User: The target is small ribosomal subunit protein bS16 from Acholeplasma laidlawii.

Target sequence: MAVKLRLQRFGNHKRPFYRIVAADAKAPRDGKFLEIVGTYEPIKGAVAVDSEKVQAWMNNGAQPTDTVKSLFKKFNVLNK

Starting minibinder sequence: MNPEEVYELELEEMYRMGEIIRRMGLRVIVSESDYEVKIFRPGEDDPSHVLLIDVDARTARPFYMLIGADGRVFETASAKAVEREVRRVMGLQ

Computed backbone of the complex, before any changes:
């Protein structure tokens, strides 16, 4: 099972709000996920992550999408 | 709209935007598995930007997020605004 850390749409169209989730790579983007590891609020530019959960998933081979990788880099979340 | 209809619209829009950006002379990979349009600076192996597209199931309107590898985010409901921003960040006309 290939696991991704990816955004899942949660808010409405005027206030987008995303969860960062660990999910099976074959699962629909907005469908079932394994665990919520964070949130992203684009309008506020705010990212909040549970770094312990993110680290555990990545240590077990989960791969962030390029989007999540960029967000982690900007907010200095576990990418070092 | 049901989730399959939303997905089909998002996929269609990803390929449409990918082609528009490709016509600017940029390498583009549309990743169905990651739900990302990956955009590359000439000669680079890693994308400099990723375009995300979300279609609102209630309105059928797309929402765009252009996310740079530096973490900068540009958001808009306008495909033309995405086009302009890609040209701006890539230094194109």
């Amino acid at each position: 099972m290939a696991v991704k850390l990816r955004l899942q749409r949660f808010g409405n169209h005027k206030r987008p709000f995303y969860r960062i989730v660990a999910a099976d790579a074959k699962a629909p983007r907005d469908g079932k996920f394994l665990e919520i590891v964070g949130t992203y609020e684009p309008i506020k530019g705010a990212v909040a992550v549970d770094s312990e959960k993110v680290q555990a998933w990545m240590n077990n081979g989960a791969q962030p999408t390029d989007t999540v990788k960029s967000l982690f880099k900007k907010f200095n979340v576990l990418n070092k | 709209m049901n989730p399959e209809e939303v997905y089909e619209l998002e996929l269609e829009e990803m390929y449409r935007m990918g082609e528009i950006i490709r016509r600017m002379g940029l390498r583009v990979i549309v990743s169905e598995s990651d739900y990302e349009v990956k955009i590359f600076r000439p000669g680079e192996d890693d994308p400099s930007h990723v375009l995300l597209i979300d279609v609102d199931a209630r309105t059928a309107r797309p929402f765009y997020m252009l996310i740079g590898a530096d973490g900068r985010v540009f958001e808009t409901a306008s495909a033309k605004a995405v086009e302009r921003e890609v040209r701006r960040v890539m230094g194109l006309q």

All structures and binding outcomes here are predictions, with no experimental measurements behind them.

Does the E75I variant show enhanced affinity over the starting design?

Advisor: Yes, predicted affinity is greatly enhanced, and this variant becomes the reference, the best design so far. In binder strand 5, E75 rests against target P42 without a salt bridge, and isoleucine keeps that contact. A nonpolar side chain probably suits the proline ring better than an unpaired charge does.

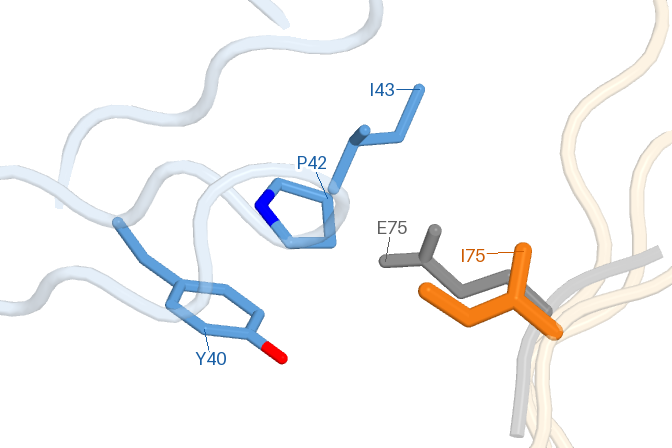
E75I beside target Y40, P42 and I43, with the old side chain gray, the new one orange and target residues blue. Dashes in these pictures mark polar contacts in a single prediction; the description keeps to bonds found in a majority of the models.

User: Is binding diminished when Y35Q, V50F and M65Q are added?

Advisor: No, it is predicted to be greatly enhanced, making this the reference. In strand 2, binder Q35 gives up tyrosine's packing against target P28 and R29 but hydrogen-bonds to the backbone of A25 and A27. In strand 3, binder F50 covers target D66, T67 and S70, a helix that valine hardly reaches. In strand 4, binder Q65 adds a hydrogen bond to target Y18. The pose also shifts, bringing binder helix 1 against target K26 and P28, so the credit cannot be divided.

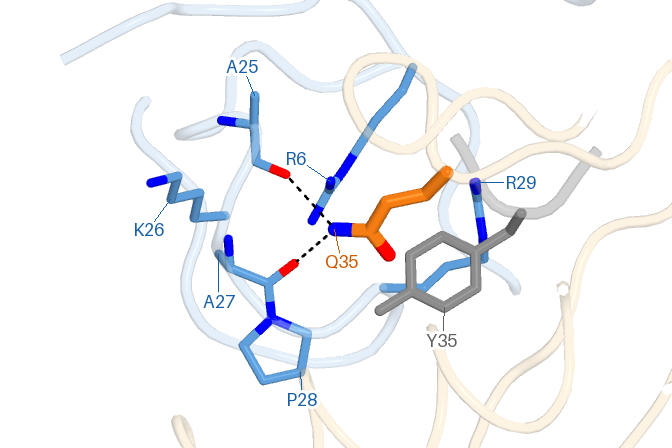
Y35Q with target R6 and A25 through R29.

User: Would Q65F, D70E and R72K make the binder better?

Advisor: Probably not; predicted binding looks far worse, and the reference stays. Phenylalanine cannot make the hydrogen bond from binder Q65 to target Y18, while binder D70 and R72 only graze the target. That casts suspicion on Q65F, but the variant has no reliable pose to confirm it.

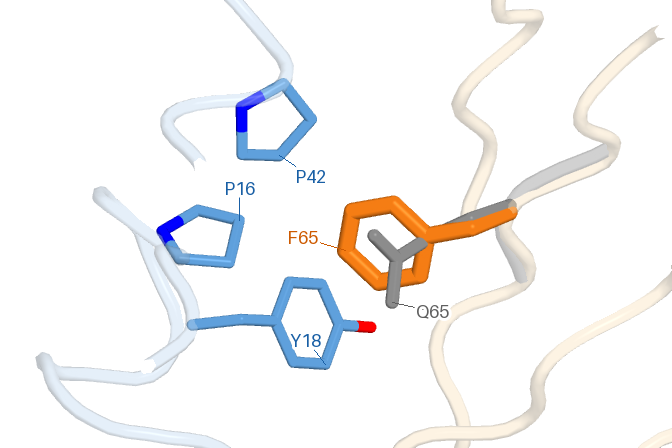
Q65F with target P16, Y18 and P42, the old binder overlaid on the new pose.

User: Tell me whether R61K, I75E and A79L affect how the binder binds.

Advisor: They seem to: predicted binding improves, and all three enter the reference. Binder I75 lies against target H13 and P16, whereas the restored glutamate forms a salt bridge with target R9 and a hydrogen bond with Y18. The earlier pose shift apparently gives this charge partners it initially lacks. Binder positions 61 and 79 make no lasting contact before or after, though they may contribute indirectly.

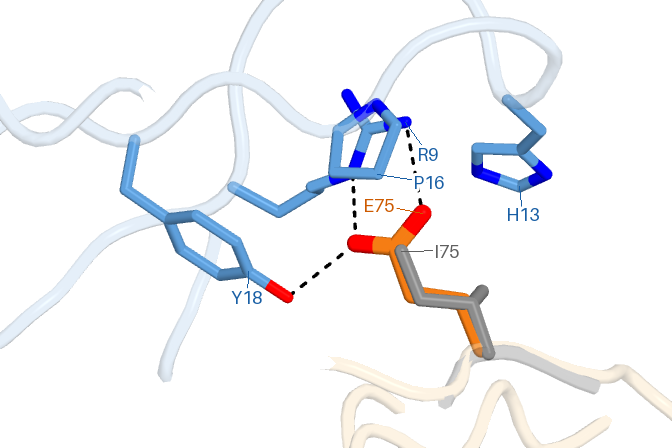
I75E with target R9, H13, P16 and Y18.

User: Is binding better after Q35H, D54E and R72K, or not?

Advisor: Not better; it is predicted to be about unchanged, so the reference stands. Binder H35 loses glutamine's hydrogen bond to target R6 but gains a backbone hydrogen bond with R29. In strand 3, binder E54 trades a salt bridge with target R29 for packing against R29 and D30. Binder position 72 remains peripheral. The gains and losses may cancel.

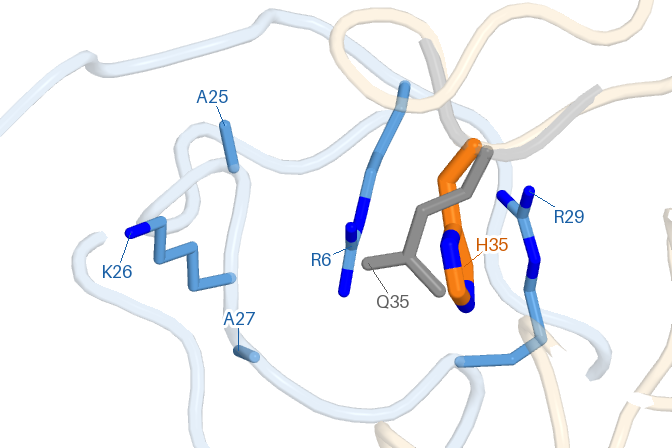
Q35H with target R6, A25, K26, A27 and R29.

User: Is binding preserved in the P3Y, Q35H and D54E variant?

Advisor: Yes, essentially preserved in the prediction, and the reference is kept. Binder H35 and E54 behave as in the previous trial. In helix 1, binder Y3 retains proline's contact with target P28 and extends to G31 and K32, hydrogen-bonding to the latter's backbone. This wider footprint brings no evident benefit.

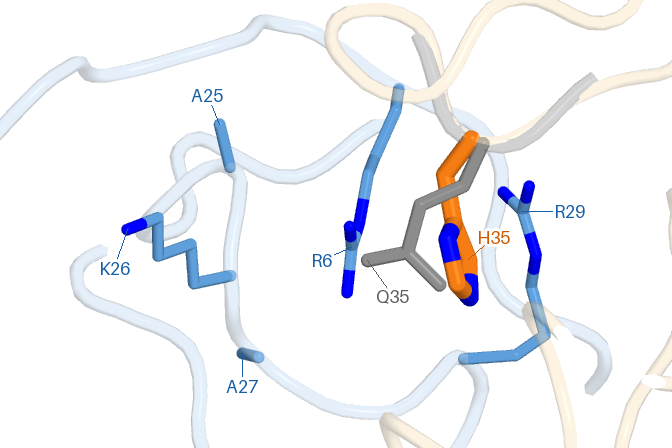
Q35H in this combination, near target R6, A27 and R29.

User: Does the Y7D, F63N and I67T variant show enhanced affinity over the reference?

Advisor: No, computed affinity is greatly diminished. Binder Y7 leans on target K26, while D7 touches P28 instead, and binder V6 and E10 lose their hold on that proline. In strand 4, binder N63 exchanges contact with target H13 for a hydrogen bond to R9, and I67T loses packing against target Y18. Removing several large hydrophobic side chains plausibly loosens the interface, but none is tested alone here.

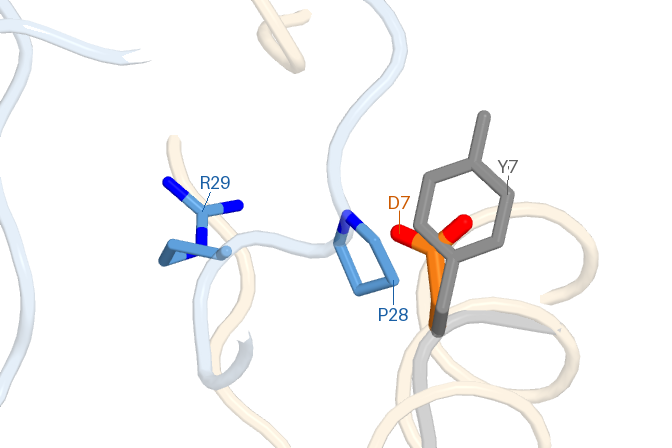
Y7D with target P28 and R29, the old binder overlaid on the new pose.

User: Is binding diminished in the Q35S, R58K and S78N variant?

Advisor: No, predicted binding is undiminished but no better, leaving the reference in place. Like glutamine, binder S35 hydrogen-bonds to target R6 and touches R29, suggesting that a smaller polar group can do the same job. Binder loop positions 58 and 78 have no persistent target contact in either design.

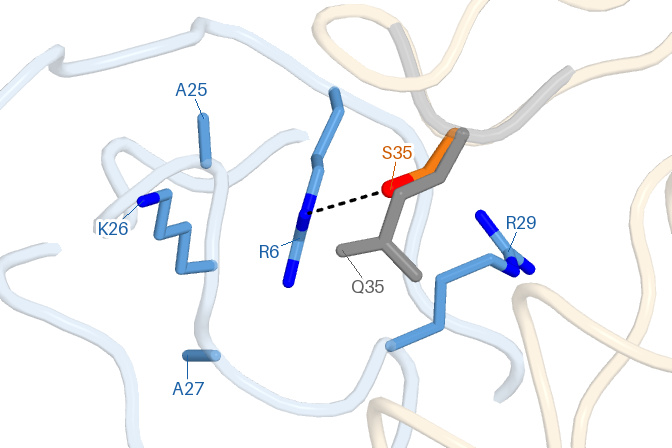
Q35S with target R6, A25, K26, A27 and R29.

User: Would Q35Y alone make the binder better?

Advisor: Probably not; predicted binding looks worse, though with some doubt. Binder Y35 lies against target P28 and R29 and makes a backbone hydrogen bond with R29, but the bond to target R6 disappears. The salt bridge from binder D54 to target R29 goes too. The bulky ring may disturb the arrangement around that arginine.

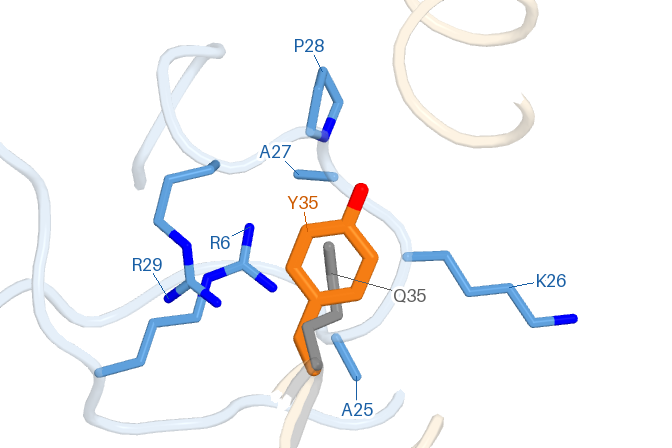
Q35Y with target R6 and A25 through R29.

User: Tell me whether E36Q, L52E and E75M affect binding.

Advisor: They seem to: modelled binding weakens. In strand 2, binder E36 hydrogen-bonds to target T65 and to both the side chain and backbone of T67; glutamine keeps only the T67 side-chain bond. In strand 3, L52E loses packing against target L7 while gaining a salt bridge with R29. Binder M75 spreads across more surface but forfeits the salt bridge to target R9 and hydrogen bond to Y18. Any of these losses could matter.

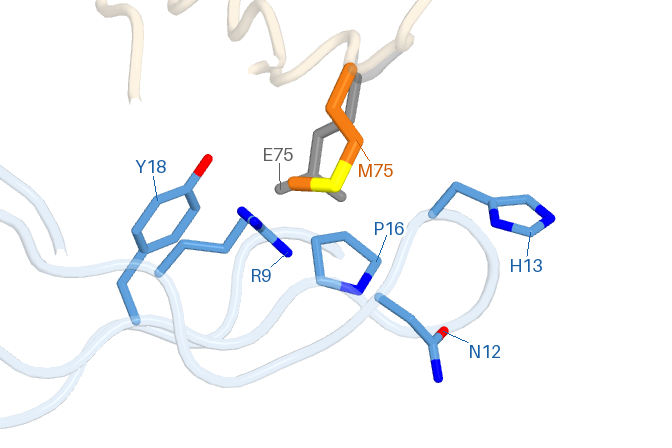
E75M with target R9, N12, H13, P16 and Y18.

User: Is binding better after E32I, I53H and F63S, or not?

Advisor: It is predicted to be worse. E32I removes a glancing contact with target A25, binder H53 gains a backbone hydrogen bond with target R29, and F63S gives up packing against target H13. Elsewhere, binder E10 no longer lies against target R29, nor binder I67 against target Y18. These contacts do not single out a cause.

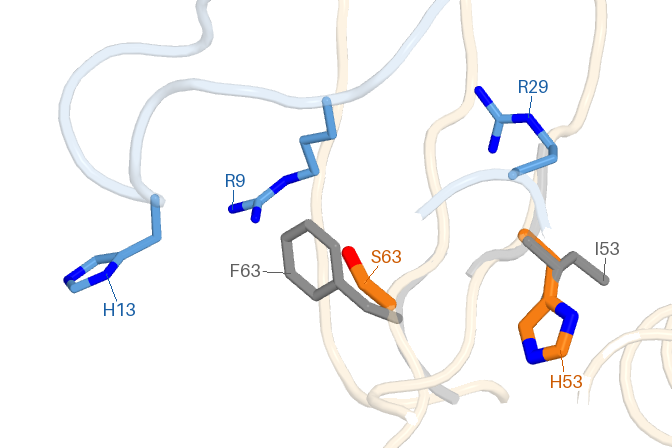
F63S and I53H with target R9, H13 and R29.

User: Is binding preserved in the G71F variant?

Advisor: No, it is expected to be reduced. In strand 5, binder G71 makes a backbone hydrogen bond with target Y40. Phenylalanine keeps it and adds packing against target Y40, T67, S70, L71, K74 and F75. However, binder E36 loses its bond to target T65, and binder I67 parts from target Y18. The ring may wedge neighboring contacts apart, or the backbone here may prefer glycine.

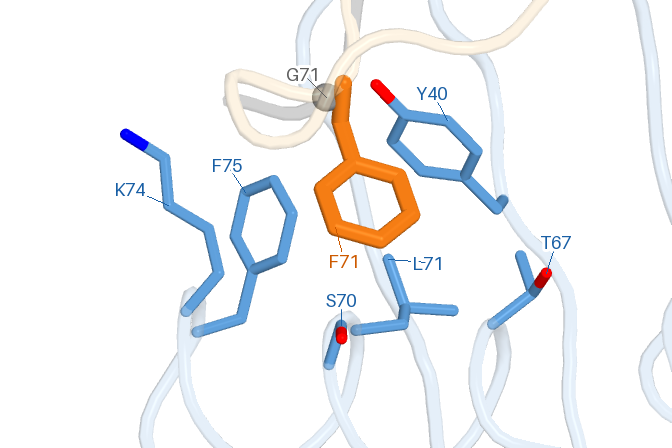
G71F with target Y40, T67, S70, L71, K74 and F75.

User: Does the D34H, E36R and K38I variant show enhanced affinity over the reference?

Advisor: No, predicted affinity falls sharply, and no dependable binding pose emerges. In the reference, binder D34 pairs with target K4, binder E36 hydrogen-bonds to target T65 and T67, and binder K38 pairs with target D66. Removing or reversing these charges probably dismantles the polar network along binder strand 2 and its preceding loop, though their separate effects are unknown.

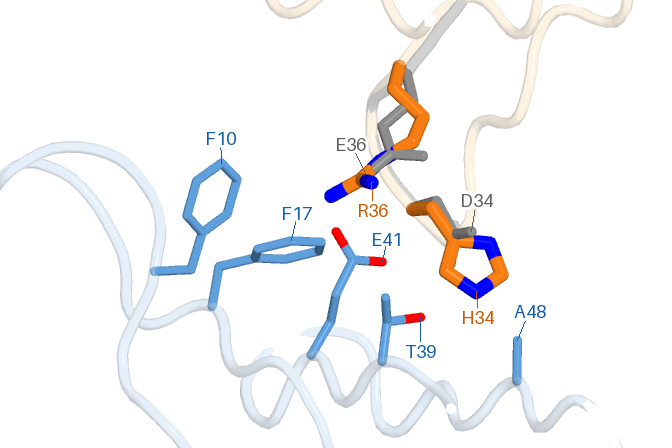
D34H and E36R with target F10, F17, T39, E41 and A48, the old binder overlaid on the new pose.

User: Is binding diminished in the E75F variant?

Advisor: Yes, the prediction has it diminished. Binder F75 still touches target P16 but loses glutamate's salt bridge to R9 and hydrogen bond to Y18. This single mutation supports the inference that position 75 favors an acid once it faces target R9, even though isoleucine does better in the starting pose, beside target P42.

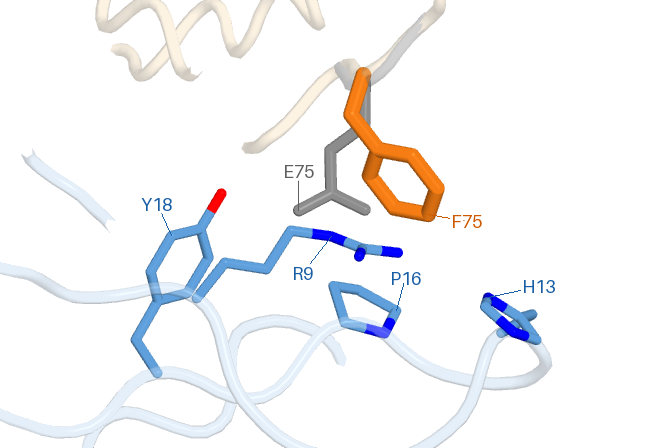
E75F with target R9, H13, P16 and Y18.

User: Would Q35F, F50Y and L52E make the binder better?

Advisor: Probably not; computed binding looks far worse. Binder F35 loses the hydrogen bond to target R6, while binder Y50 stays against target D66 and T67 and hydrogen-bonds to S70. L52E again abandons target L7 for polar bonds with R29 and T67. Both trials containing L52E fare poorly, perhaps because burying a charge there is costly, but each includes other mutations.

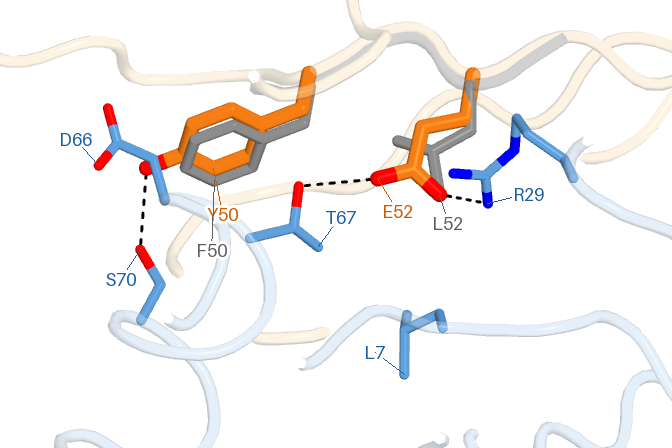
F50Y and L52E with target L7, R29, D66, T67 and S70.

User: Tell me whether E10I, Q35F and F63Q affect binding.

Advisor: They seem to: predicted binding weakens greatly. In helix 1, binder E10 rests against target P28 and R29 and hydrogen-bonds to the R29 backbone, whereas isoleucine merely brushes P28. Binder F35 again lacks the bond to target R6, and binder Q63 loses contact with target H13. The lost hydrogen bonds are a plausible cause, although the mutations are not separated.

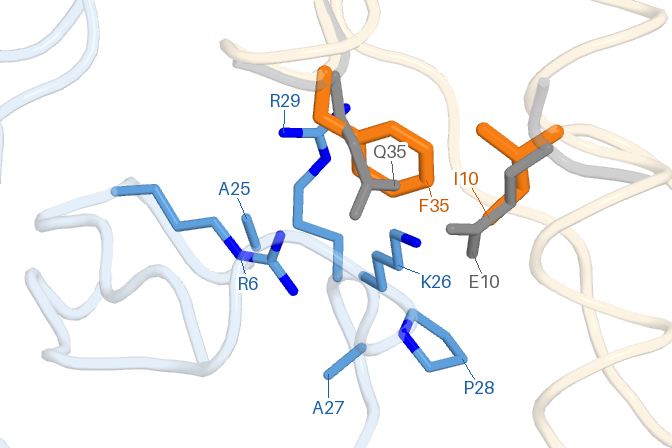
Q35F and E10I with target R6 and A25 through R29.

User: Is binding better after F63S alone, or not?

Advisor: Not better; it is about unchanged in the prediction, so the reference holds. Serine drops the contact between binder F63 and target H13, and binder I67 leaves target Y18. Both contacts therefore look dispensable, and the earlier decline with E32I, I53H and F63S probably involves the other mutations.

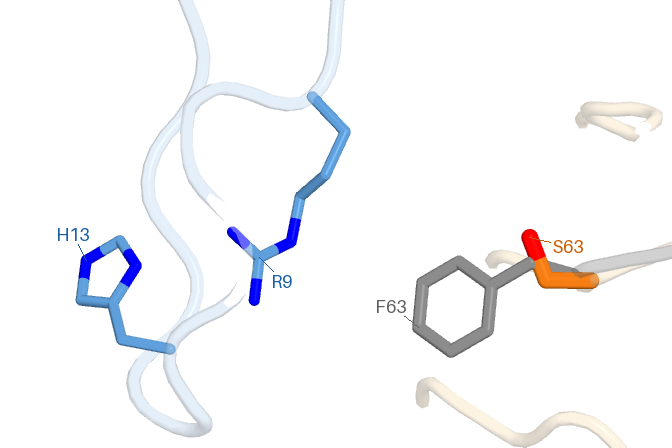
F63S with target R9 and H13.

User: Is binding preserved in the E36K, F50S and L52F variant?

Advisor: No, predicted binding is greatly reduced, and the binder's placement becomes uncertain. E36K puts a positive amine where a carboxylate accepts hydrogen bonds from target T65 and T67. F50S removes the ring covering target D66, T67 and S70, and L52F adds bulk near target L7 and R29. Each could hurt, and no trustworthy new contacts are available to distinguish them.

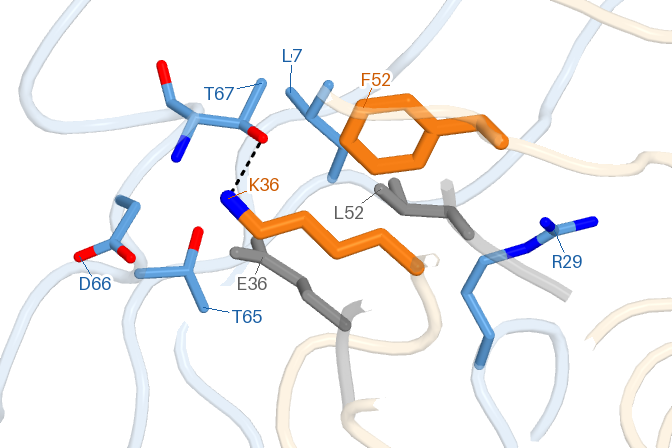
E36K and L52F with target L7, R29, T65, D66 and T67.

User: Does the E32V variant show enhanced affinity over the reference?

Advisor: No, predicted affinity is comparable, and the mutation is not kept. Binder loop residue E32 only skims target A25, and valine makes no stable contact, so little seems at stake. With E32V and F63S each tolerated, I53H becomes the likelier suspect in its trial, though E32I or a combined effect remains possible.

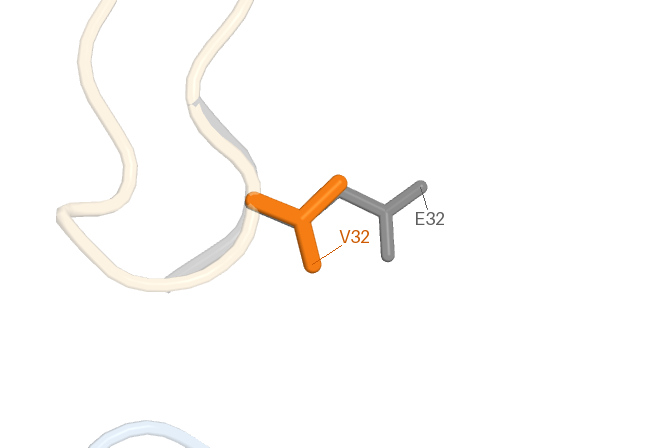
E32V, with no target residue near enough to draw.

User: Which design is best overall?

Advisor: It is the reference established in the fourth trial, predicted to bind far better than the start and modelled with a confident interface. It carries Y35Q, V50F, R61K, M65Q and A79L, with position 75 back to glutamate.

Final sequence: MNPEEVYELELEEMYRMGEIIRRMGLRVIVSESDQEVKIFRPGEDDPSHFLLIDVDARTAKPFYQLIGADGRVFETASLKAVEREVRRVMGLQ

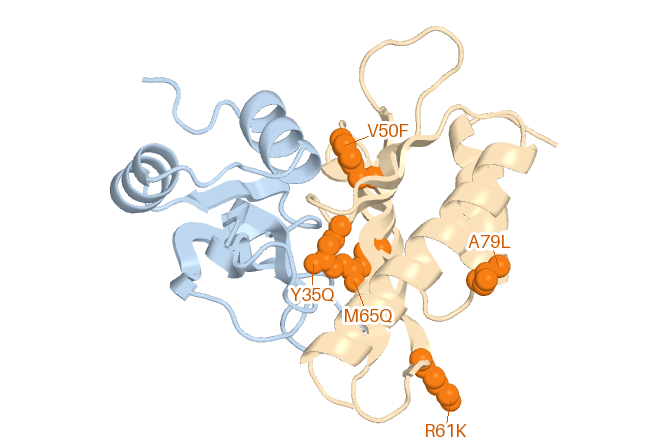
The whole final complex, with the target pale blue, the binder pale orange and side chains that differ from the start as orange spheres.

User: What does this target want from a binder?

Advisor: The predictions favor well-matched polar groups supported by hydrophobic packing. Binder D34 and K38 supply opposite charges for target K4 and D66, and binder E36 accepts hydrogen bonds from target T65 and T67. Nearby, aromatic binder F50 covers the target helix, and aliphatic binder L52 meets target L7. Binder helix 1 holds the target's K26 to R29 loop through packing and a hydrogen bond from binder E10, while polar binder Q65 sits against target Y18. These preferences rest on combined mutations.

Single mutations more directly favor glutamate at binder position 75 when it faces target R9, and glycine over phenylalanine at 71. Binder position 35 seems to prefer a modest polar side chain, with glutamine, serine and histidine all accommodated, while 32 and 63 tolerate change.

The predictions argue against a positive charge at binder position 36 and, more tentatively, an acid at 52 or phenylalanine or tyrosine at 35. Extra contact area is not favored when it comes at the expense of the hydrogen bonds and salt bridges that carry the interface.